# Substitutions in a minibinder against a BACON domain-containing protein

The target is a BACON domain-containing protein from Bacteroidales, and the sequence here may be just one domain of it. Its site combines a largely hydrophobic helical stretch, strands rich in aromatic side chains, and loops bearing several acidic residues.

Target sequence: MDRYLMMTLLSLLFLSCSHEENSLTRKDGDWDDDIKLSKHEIVFGSDEGSEVINSEGLWWLSGVKIPQSDIWYKGNGDIHTTGELGTYEWMTLEKPTNKSLLIKVDKNTGGERNFQIVVTCGDFFDYILVTQKGVK

Starting minibinder, 78 residues: MKTYLVEVYNDNNNKISKPAGRFTSTKSIEEIEKEILKRVGEISKEPYLIKIKSSKRYAAYDLIAKDAKYYVQIRRVR

The two are predicted to dock like this:
């Protein structure tokens, strides 16, 4: 009860502040790319698999988004963290070094599925679209 | 003049959904922190922020209010 009331009141407190969208003309791409990912899209077959993406800069995992959805998983670690970052349903993310991302996917027995990995160095945000094919 | 986009999300065990609140501000990040706590303090006793990330143009926090946790992002957009 109190949680839903708090969420409703919190929404009312902040809802009316998103006017003047024209004053927000600068977009995400306006910041310098200090990450420089080696690729931004990976397509896996339906079997389990893994792939490594490299970067020139340091980053942390901001989150894992479900494409075309308002739902996403909050990321983990900081710019210096290495090792396991987390498991996000069928995808497990690890950071073998400060400048690499290991993406592991489970075997897919259903339809095609996607995640968008979001990384950031604070100023610049970048995205990796991961697609895993389904079975027929 | 620096403009920040402030977003406050519901956080259910690290699963984030549509923002509960979103606004822009030309105040400093420190001033925005105080404004968030002031506004939440009107509906919840003793809210506080735990800073998770910070850089020149970005800050992220857990916002603790009573028995609930929220996720706050402040991003410079101008």
């Amino acid at each position: 009860m109190d949680r839903y009331l708090m969420m409703t009141l919190l929404s009312l407190l902040f809802l009316s502040c998103s006017h003047e969208e024209n004053s927000l003309t600068r977009k995400d791409g306006d910041w310098d790319d200090d990450i420089k990912l080696s690729k931004h899209e990976i397509v896996f077959g339906s079997d389990e698999g893994s792939e490594v993406i490299n970067s020139e800069g340091l980053w942390w995992l901001s989150g894992v988004k479900i494409p075309q959805s308002d739902i996403w998983y909050k990321g983990n670690g900081d710019i210096h963290t290495t090792g396991e970052l987390g498991t996000y349903e069928w995808m497990t993310l690890e950071k073998p070094t400060n400048k690499s991302l290991l993406i592991k996917v489970d075997k897919n027995t259903g339809g095609e599925r996607n995640f968008q990995i979001v990384v950031t160095c604070g100023d610049f945000f970048d995205y990796i679209l991961v697609t895993q094919k389904g079975v027929k | 003049m620096k403009t920040y986009l402030v977003e406050v999300y519901n956080d259910n065990n690290n699963k984030i959904s549509k923002p509960a609140g979103r606004f822009t501000s030309t105040k400093s990040i420190e001033e925005i922190e105080k404004e968030i706590l002031k506004r939440v303090g009107e509906i919840s006793k003793e809210p506080y922020l735990i800073k998770i990330k910070s850089s020149k143009r970005y800050a992220a926090y857990d916002l603790i209010a009573k028995d609930a946790k929220y996720y706050v992002q402040i991003r410079r957009v101008r």

All structures and binding effects described here are computed predictions, not measurements. Each step makes one substitution in the working design, the best binder up to that point.

## Step 1: Ala20Asp

With Ala20Asp, predicted binding goes down. Ala20, on the binder's third strand, hydrogen-bonds through its backbone to target Ser11, whereas the aspartate variant cannot be placed reliably on the target. A charge may be hard to accommodate beside this mostly hydrophobic helix, and the alanine stays.

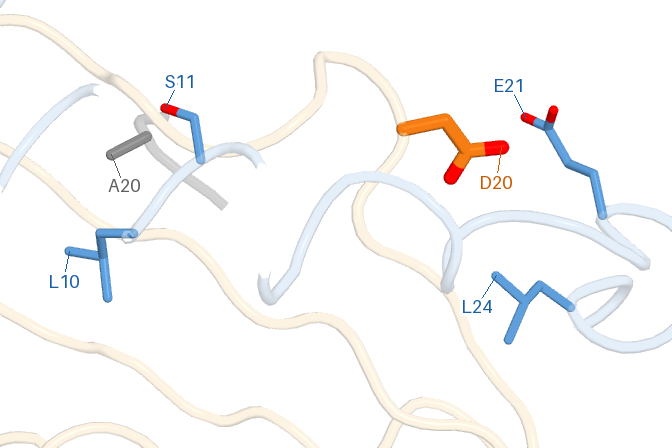
Ala20Asp laid onto the earlier pose, with the old side chain gray, the new one orange, and target Leu10, Ser11, Glu21 and Leu24 blue. Only one of the repeated predictions is pictured each time, with dashes for its possible hydrogen bonds; the text counts only contacts that most of the models share.

## Step 2: Gly21Ile

Judged against the working design, Gly21Ile confers greatly diminished predicted binding. The third-strand glycine just grazes target Phe14, and with isoleucine no trustworthy pose emerges. Glycine, which is retained, probably leaves room for the target's ring that a branched side chain would take away.

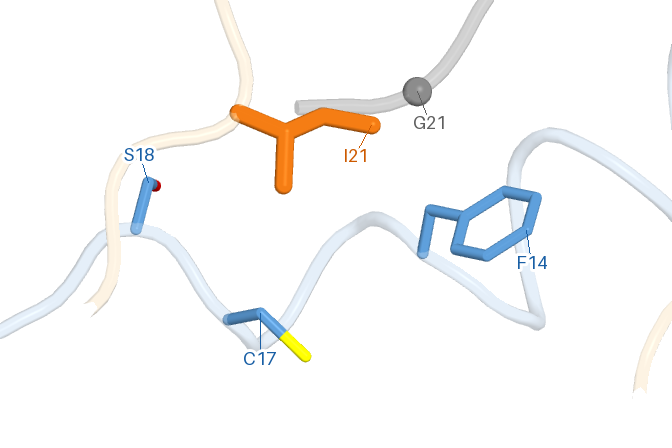
Gly21Ile laid onto the earlier pose, with target Phe14, Cys17 and Ser18.

## Step 3: Lys53Tyr

When Lys53Tyr is applied, binding should persist about unchanged. The fourth-strand lysine lies against target Trp60 and Asp78 and hydrogen-bonds to the backbone of target Gly77. Tyrosine rests on target Trp60 and Gly122, while binder Lys18 gains a backbone hydrogen bond with target Asp70. This looks like an even trade, and it is not carried forward.

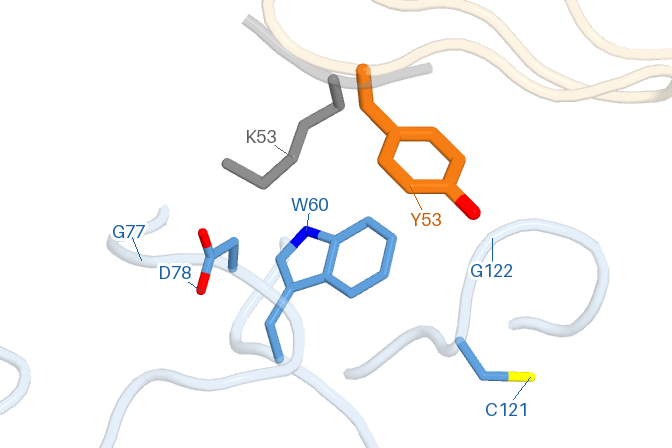
Lys53Tyr with target Trp60, Gly77, Asp78 and Gly122.

## Step 4: Ile16Leu

For Ile16Leu, predicted binding goes up sharply. Both residues, on the second strand, pair backbone to backbone with target Trp72 and nestle against target Trp72 and Lys74. Elsewhere, binder Arg39 picks up target Cys17 and binder Arg76 gains a backbone hydrogen bond to target Trp31, while binder Arg57 loses one to target Asp123.

The unchanged local partners do not explain so large an effect. Leucine branches farther from the backbone than isoleucine, which may let the paired strands settle together more comfortably. Leu16 enters the working design.

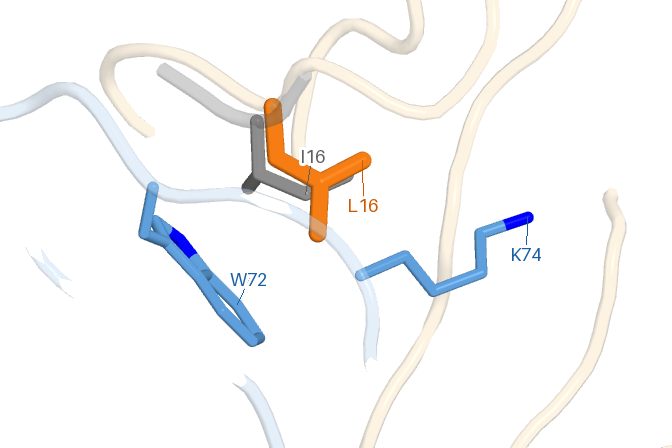
Ile16Leu with target Trp72 and Lys74.

## Step 5: Ala20Phe

Compared with the working design, Ala20Phe gives much poorer modelled binding and is dropped. Ala20 here makes backbone hydrogen bonds with target Ser11, but the phenylalanine variant finds no dependable pose. Taken with the aspartate result, this suggests a close approach to the target helix that suits neither a large ring nor a negative charge.

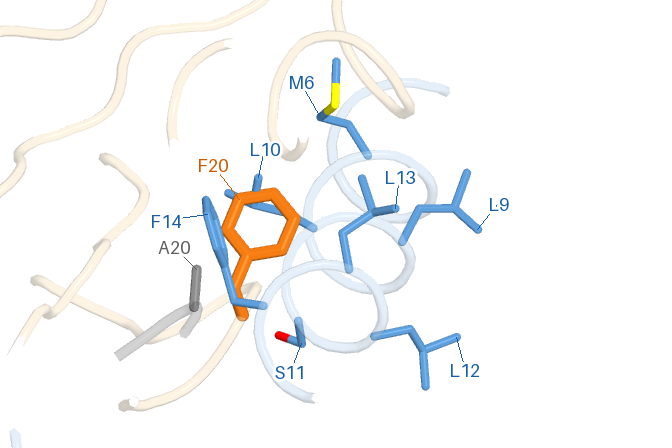
Ala20Phe laid onto the earlier pose, with target Leu10, Ser11, Phe14 and their neighbours.

## Step 6: Arg22Trp

With Arg22Trp in place, the hold on the target should weaken greatly. The third-strand arginine has no consistent target partner, while tryptophan reaches target Cys17 and His19, so the contacts do not account for the loss. Arginine may contribute through its charge or by supporting the binder's fold, and it stays.

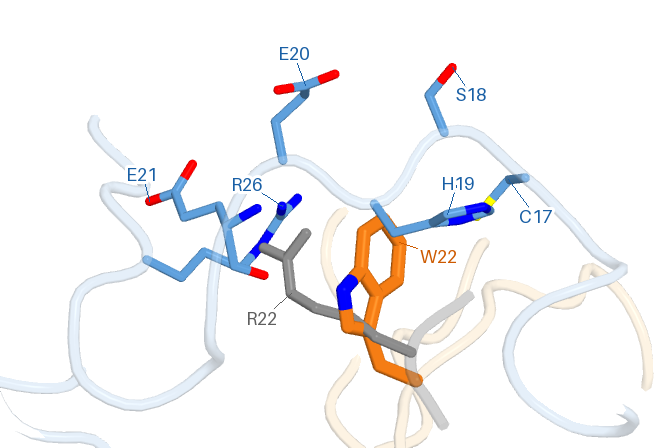
Arg22Trp with target Cys17, His19, Glu20 and Glu21.

## Step 7: Thr24Tyr

After Thr24Tyr, predicted binding essentially stays put. The third-strand threonine brushes target Cys17, His19 and Asn22, and tyrosine leans on target Leu24 instead. Extra packing on this target loop seems to be worth little, and the working design keeps threonine.

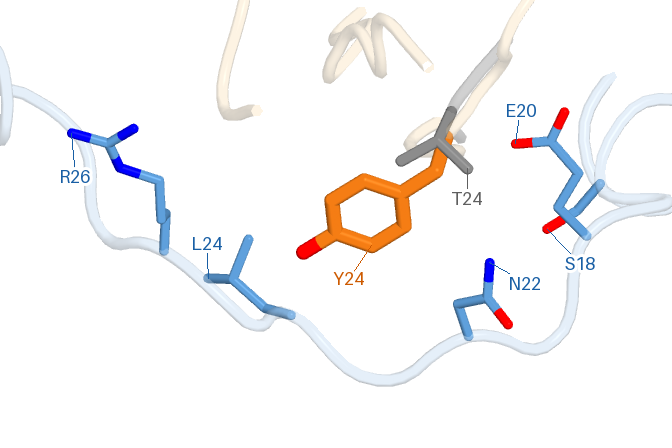
Thr24Tyr with target Ser18, Glu20, Asn22 and Leu24.

## Step 8: Tyr58Gly

Relative to the working design, Tyr58Gly confers far weaker computed binding. The fifth-strand tyrosine fits against target Trp60, Gly122 and Phe125, of which glycine only skims Gly122. Binder Arg39, Ser44 and Arg57 also lose their packing on target Cys17, Met6 and Trp31, respectively.

New hydrogen bonds from binder Lys53 and Ser55 to the target backbone do not compensate. The likely cost is leaving an aromatic patch uncovered, and Tyr58 remains.

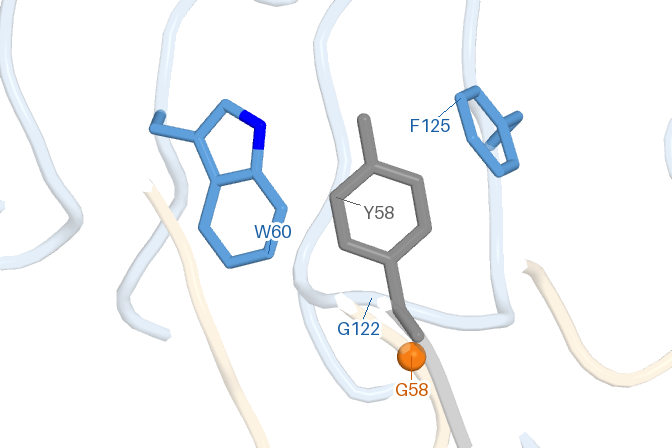
Tyr58Gly with target Trp60, Gly122 and Phe125.

## Step 9: Val8Pro

When Val8Pro is introduced, binding is expected to weaken severely. Val8, on the first strand, sits against target Phe14, and the proline variant has no convincing placement. Proline lacks a backbone amide hydrogen and restricts the chain's geometry, so it may disrupt the sheet as well as this hydrophobic contact. Valine is kept.

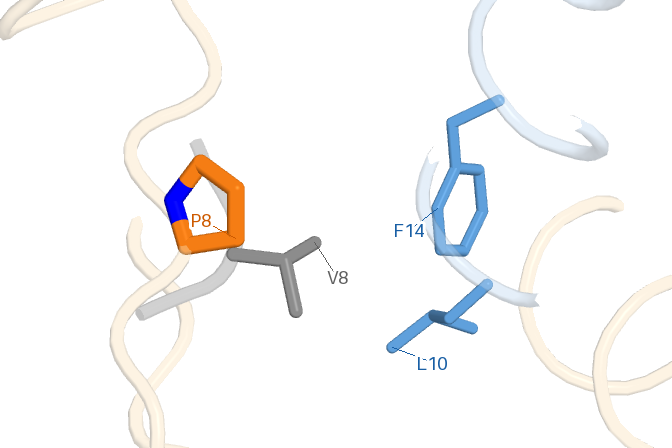
Val8Pro laid onto the earlier pose, with target Leu10 and Phe14.

## Step 10: Ala60Glu

With Ala60Glu, predicted binding goes up. The fifth-strand alanine makes no lasting contact with the target, whereas glutamate just reaches target Trp60. Meanwhile, binder Asn14 loses a hydrogen bond to target Lys74.

So light a touch hardly explains the gain. One possibility is that the carboxylate helps to steady the binder's own basic side chains. Glu60 joins Leu16 in the working design.

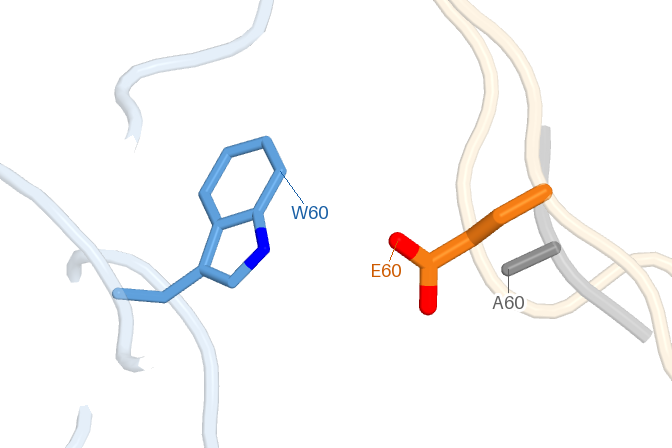
Ala60Glu with target Trp60.

## Step 11: Lys15Ile

Judged against the working design, Lys15Ile brings a large loss of predicted binding. The second-strand lysine spans target Ile71 and Tyr73; isoleucine meets only Tyr73, and the binder shifts on the target. Lysine's long hydrocarbon stem appears to supply a reach that the shorter, more hydrophobic residue lacks. The substitution is set aside.

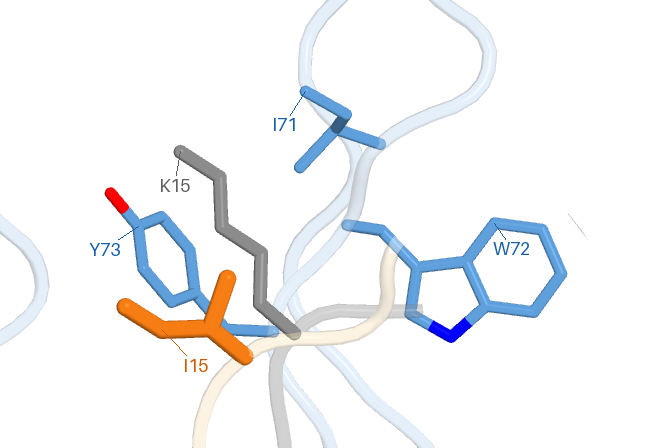
Lys15Ile with target Ile71, Trp72 and Tyr73.

## Step 12: Ala20Thr

When Ala20Thr is applied, binding should remain much the same. Ala20 now only lightly meets target Ser11 and Phe14, and threonine hydrogen-bonds to that serine through both backbone and side chain. Unlike aspartate or phenylalanine, a small neutral residue seems to fit, though its hydrogen bonds may merely replace those to water. The working design retains alanine.

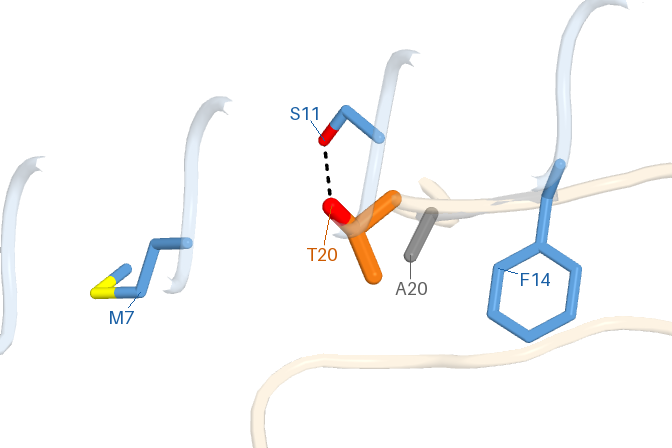
Ala20Thr with target Met7, Ser11 and Phe14.

## Step 13: Ser17Tyr

For Ser17Tyr, modelled binding goes down steeply. The second-strand serine makes only glancing contact with target Asp70. Tyrosine instead pairs with the backbone of target Trp72 and lies against target Trp72 and Lys74, as binder Leu16 does in the working design, while Leu16 picks up target Ile71 and Tyr73.

This looks like the strand slipping by one residue. Target Lys74 loses its salt bridge with binder Asp11 and its backbone pairing and packing with binder Asn14, which plausibly accounts for the drop. Serine stays.

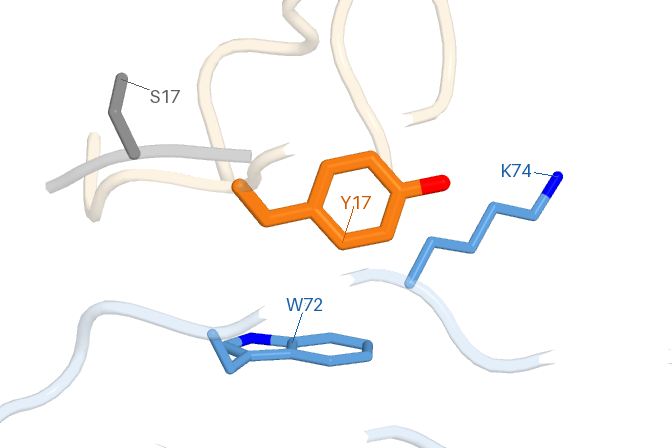
Ser17Tyr, the old binder laid onto the new pose, with target Trp72 and Lys74.

## Step 14: Tyr70Val

Set beside the working design, Tyr70Val confers greatly reduced predicted binding. The sixth-strand tyrosine presses on target Leu10, while valine keeps no regular contact. The pose moves, binder Ile36 loses target Phe14, and binder Ile43 loses target Met6 and Leu13. Tyr70, which is retained, may therefore help to seat the target's helix against the binder's.

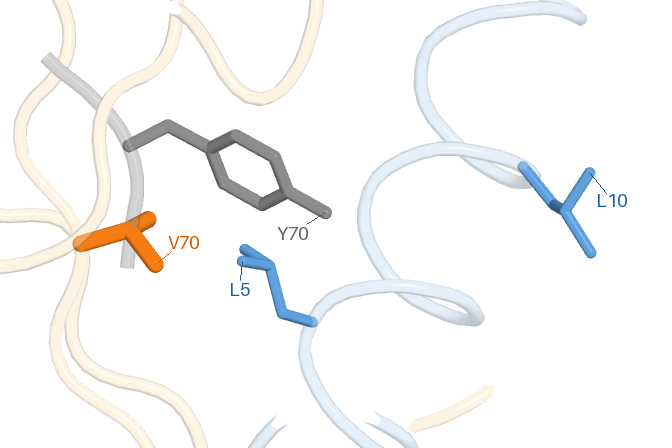
Tyr70Val with target Leu5 and Leu10.

## Step 15: Ile52Gln

With Ile52Gln in place, binding is expected to hold roughly steady. The fourth-strand isoleucine scarcely reaches target Lys74, and glutamine has no persistent partner. Binder Asn14 regains its hydrogen bond to target Lys74, and binder Arg39 adds one to the backbone of target Leu13, without evident benefit. The position seems peripheral, and the substitution is not adopted.

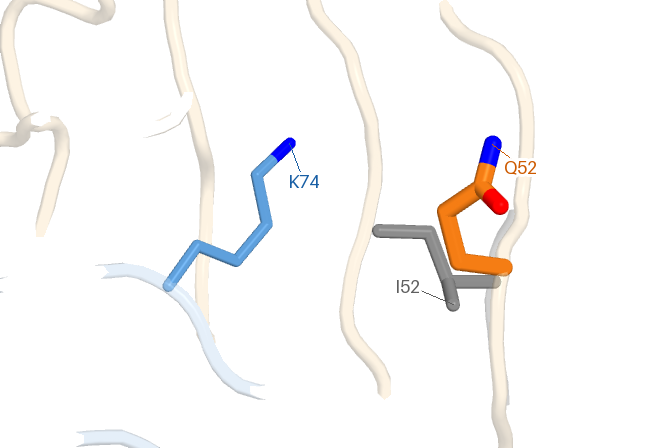
Ile52Gln with target Lys74.

## Step 16: Arg22Pro

After Arg22Pro, predicted binding falls a long way. Arg22 at this stage just brushes target Leu24, and the proline variant yields no reliable pose. Proline could distort the third strand, but since tryptophan also fares badly here, the arginine itself may matter in a way its contacts do not reveal. It remains in place.

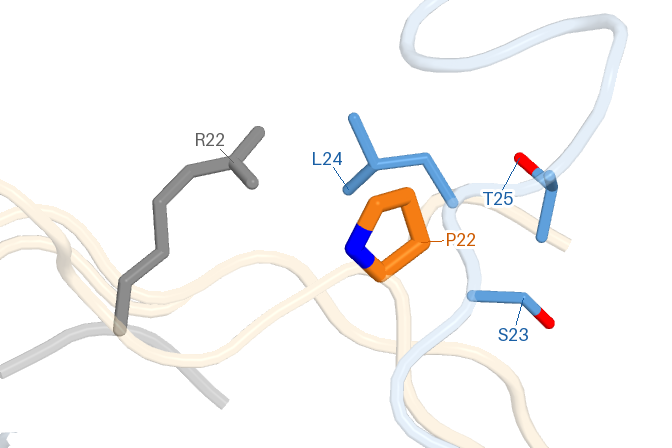
Arg22Pro laid onto the earlier pose, with target Ser23, Leu24 and Thr25.

## Step 17: Asp11Ala

Judged against the working design, Asp11Ala confers much weaker computed binding and is not kept. The first-strand aspartate forms a salt bridge with target Lys74, whereas alanine has no stable contact. Binder Asn14 and Leu16 also stop packing on that lysine, suggesting that Asp11 holds it in position for them.

Binder Lys69 no longer sits near the like charge of target Lys74, and binder Ser55 and Arg57 gain hydrogen bonds to target Asp123, but these changes do not make up the loss.

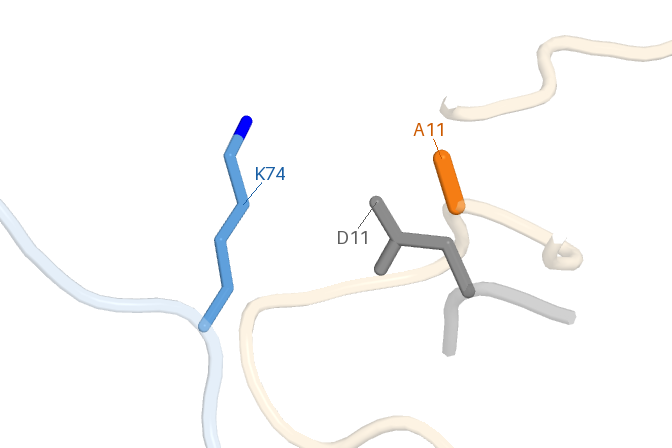
Asp11Ala with target Lys74.

## The design with Ile16Leu and Ala60Glu

The best design of the series carries Ile16Leu and Ala60Glu, and is predicted to bind far better than the start, with a confidently modelled interface.

Final sequence: MKTYLVEVYNDNNNKLSKPAGRFTSTKSIEEIEKEILKRVGEISKEPYLIKIKSSKRYAEYDLIAKDAKYYVQIRRVR

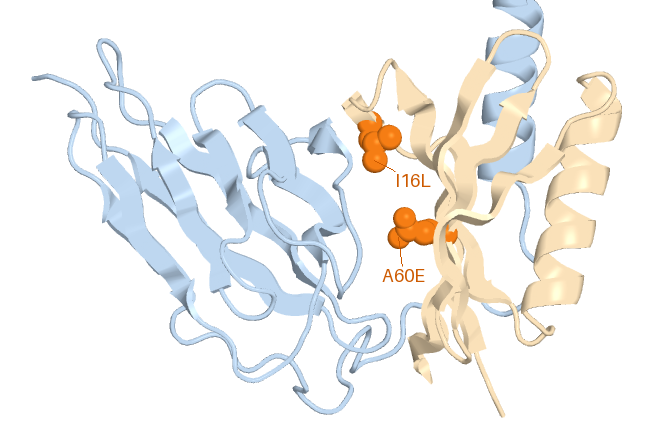
The whole final complex, target pale blue and binder pale orange, with the Ile16Leu and Ala60Glu side chains as orange spheres.

## What this target wants from a binder

The predictions favor a binder that pairs backbone to backbone with the target, its Asn14, Leu16 and Lys18 meeting target Lys74, Trp72 and Asp70. Along this binder segment they prefer leucine to isoleucine at 16, and a long side chain such as lysine at 15. Target Lys74 is met by binder Asp11 and Asp62, and the acid at 11, the only one of the pair tested, appears important.

Aromatic packing is also favored, with binder Tyr58 on target Trp60 and Phe125, and binder Tyr70 on target Leu10. The binder's aliphatic Val8, Ile36, Val40 and Ile43 further cover the target helix. Nearby, the models prefer a small neutral residue at binder position 20 and glycine at 21. They also favor the binder's Arg22 and Glu60, for reasons the contacts leave open.

The predictions argue against proline in the binder's strands, a large ring or negative charge at 20, bulk at 17 or 21, and shortening the side chains at 11, 15, 58 or 70. Added contacts at 20, 22 and 24 bring no predicted gain, so preserving the strand register and the existing packing appears to matter more than touching more of the target.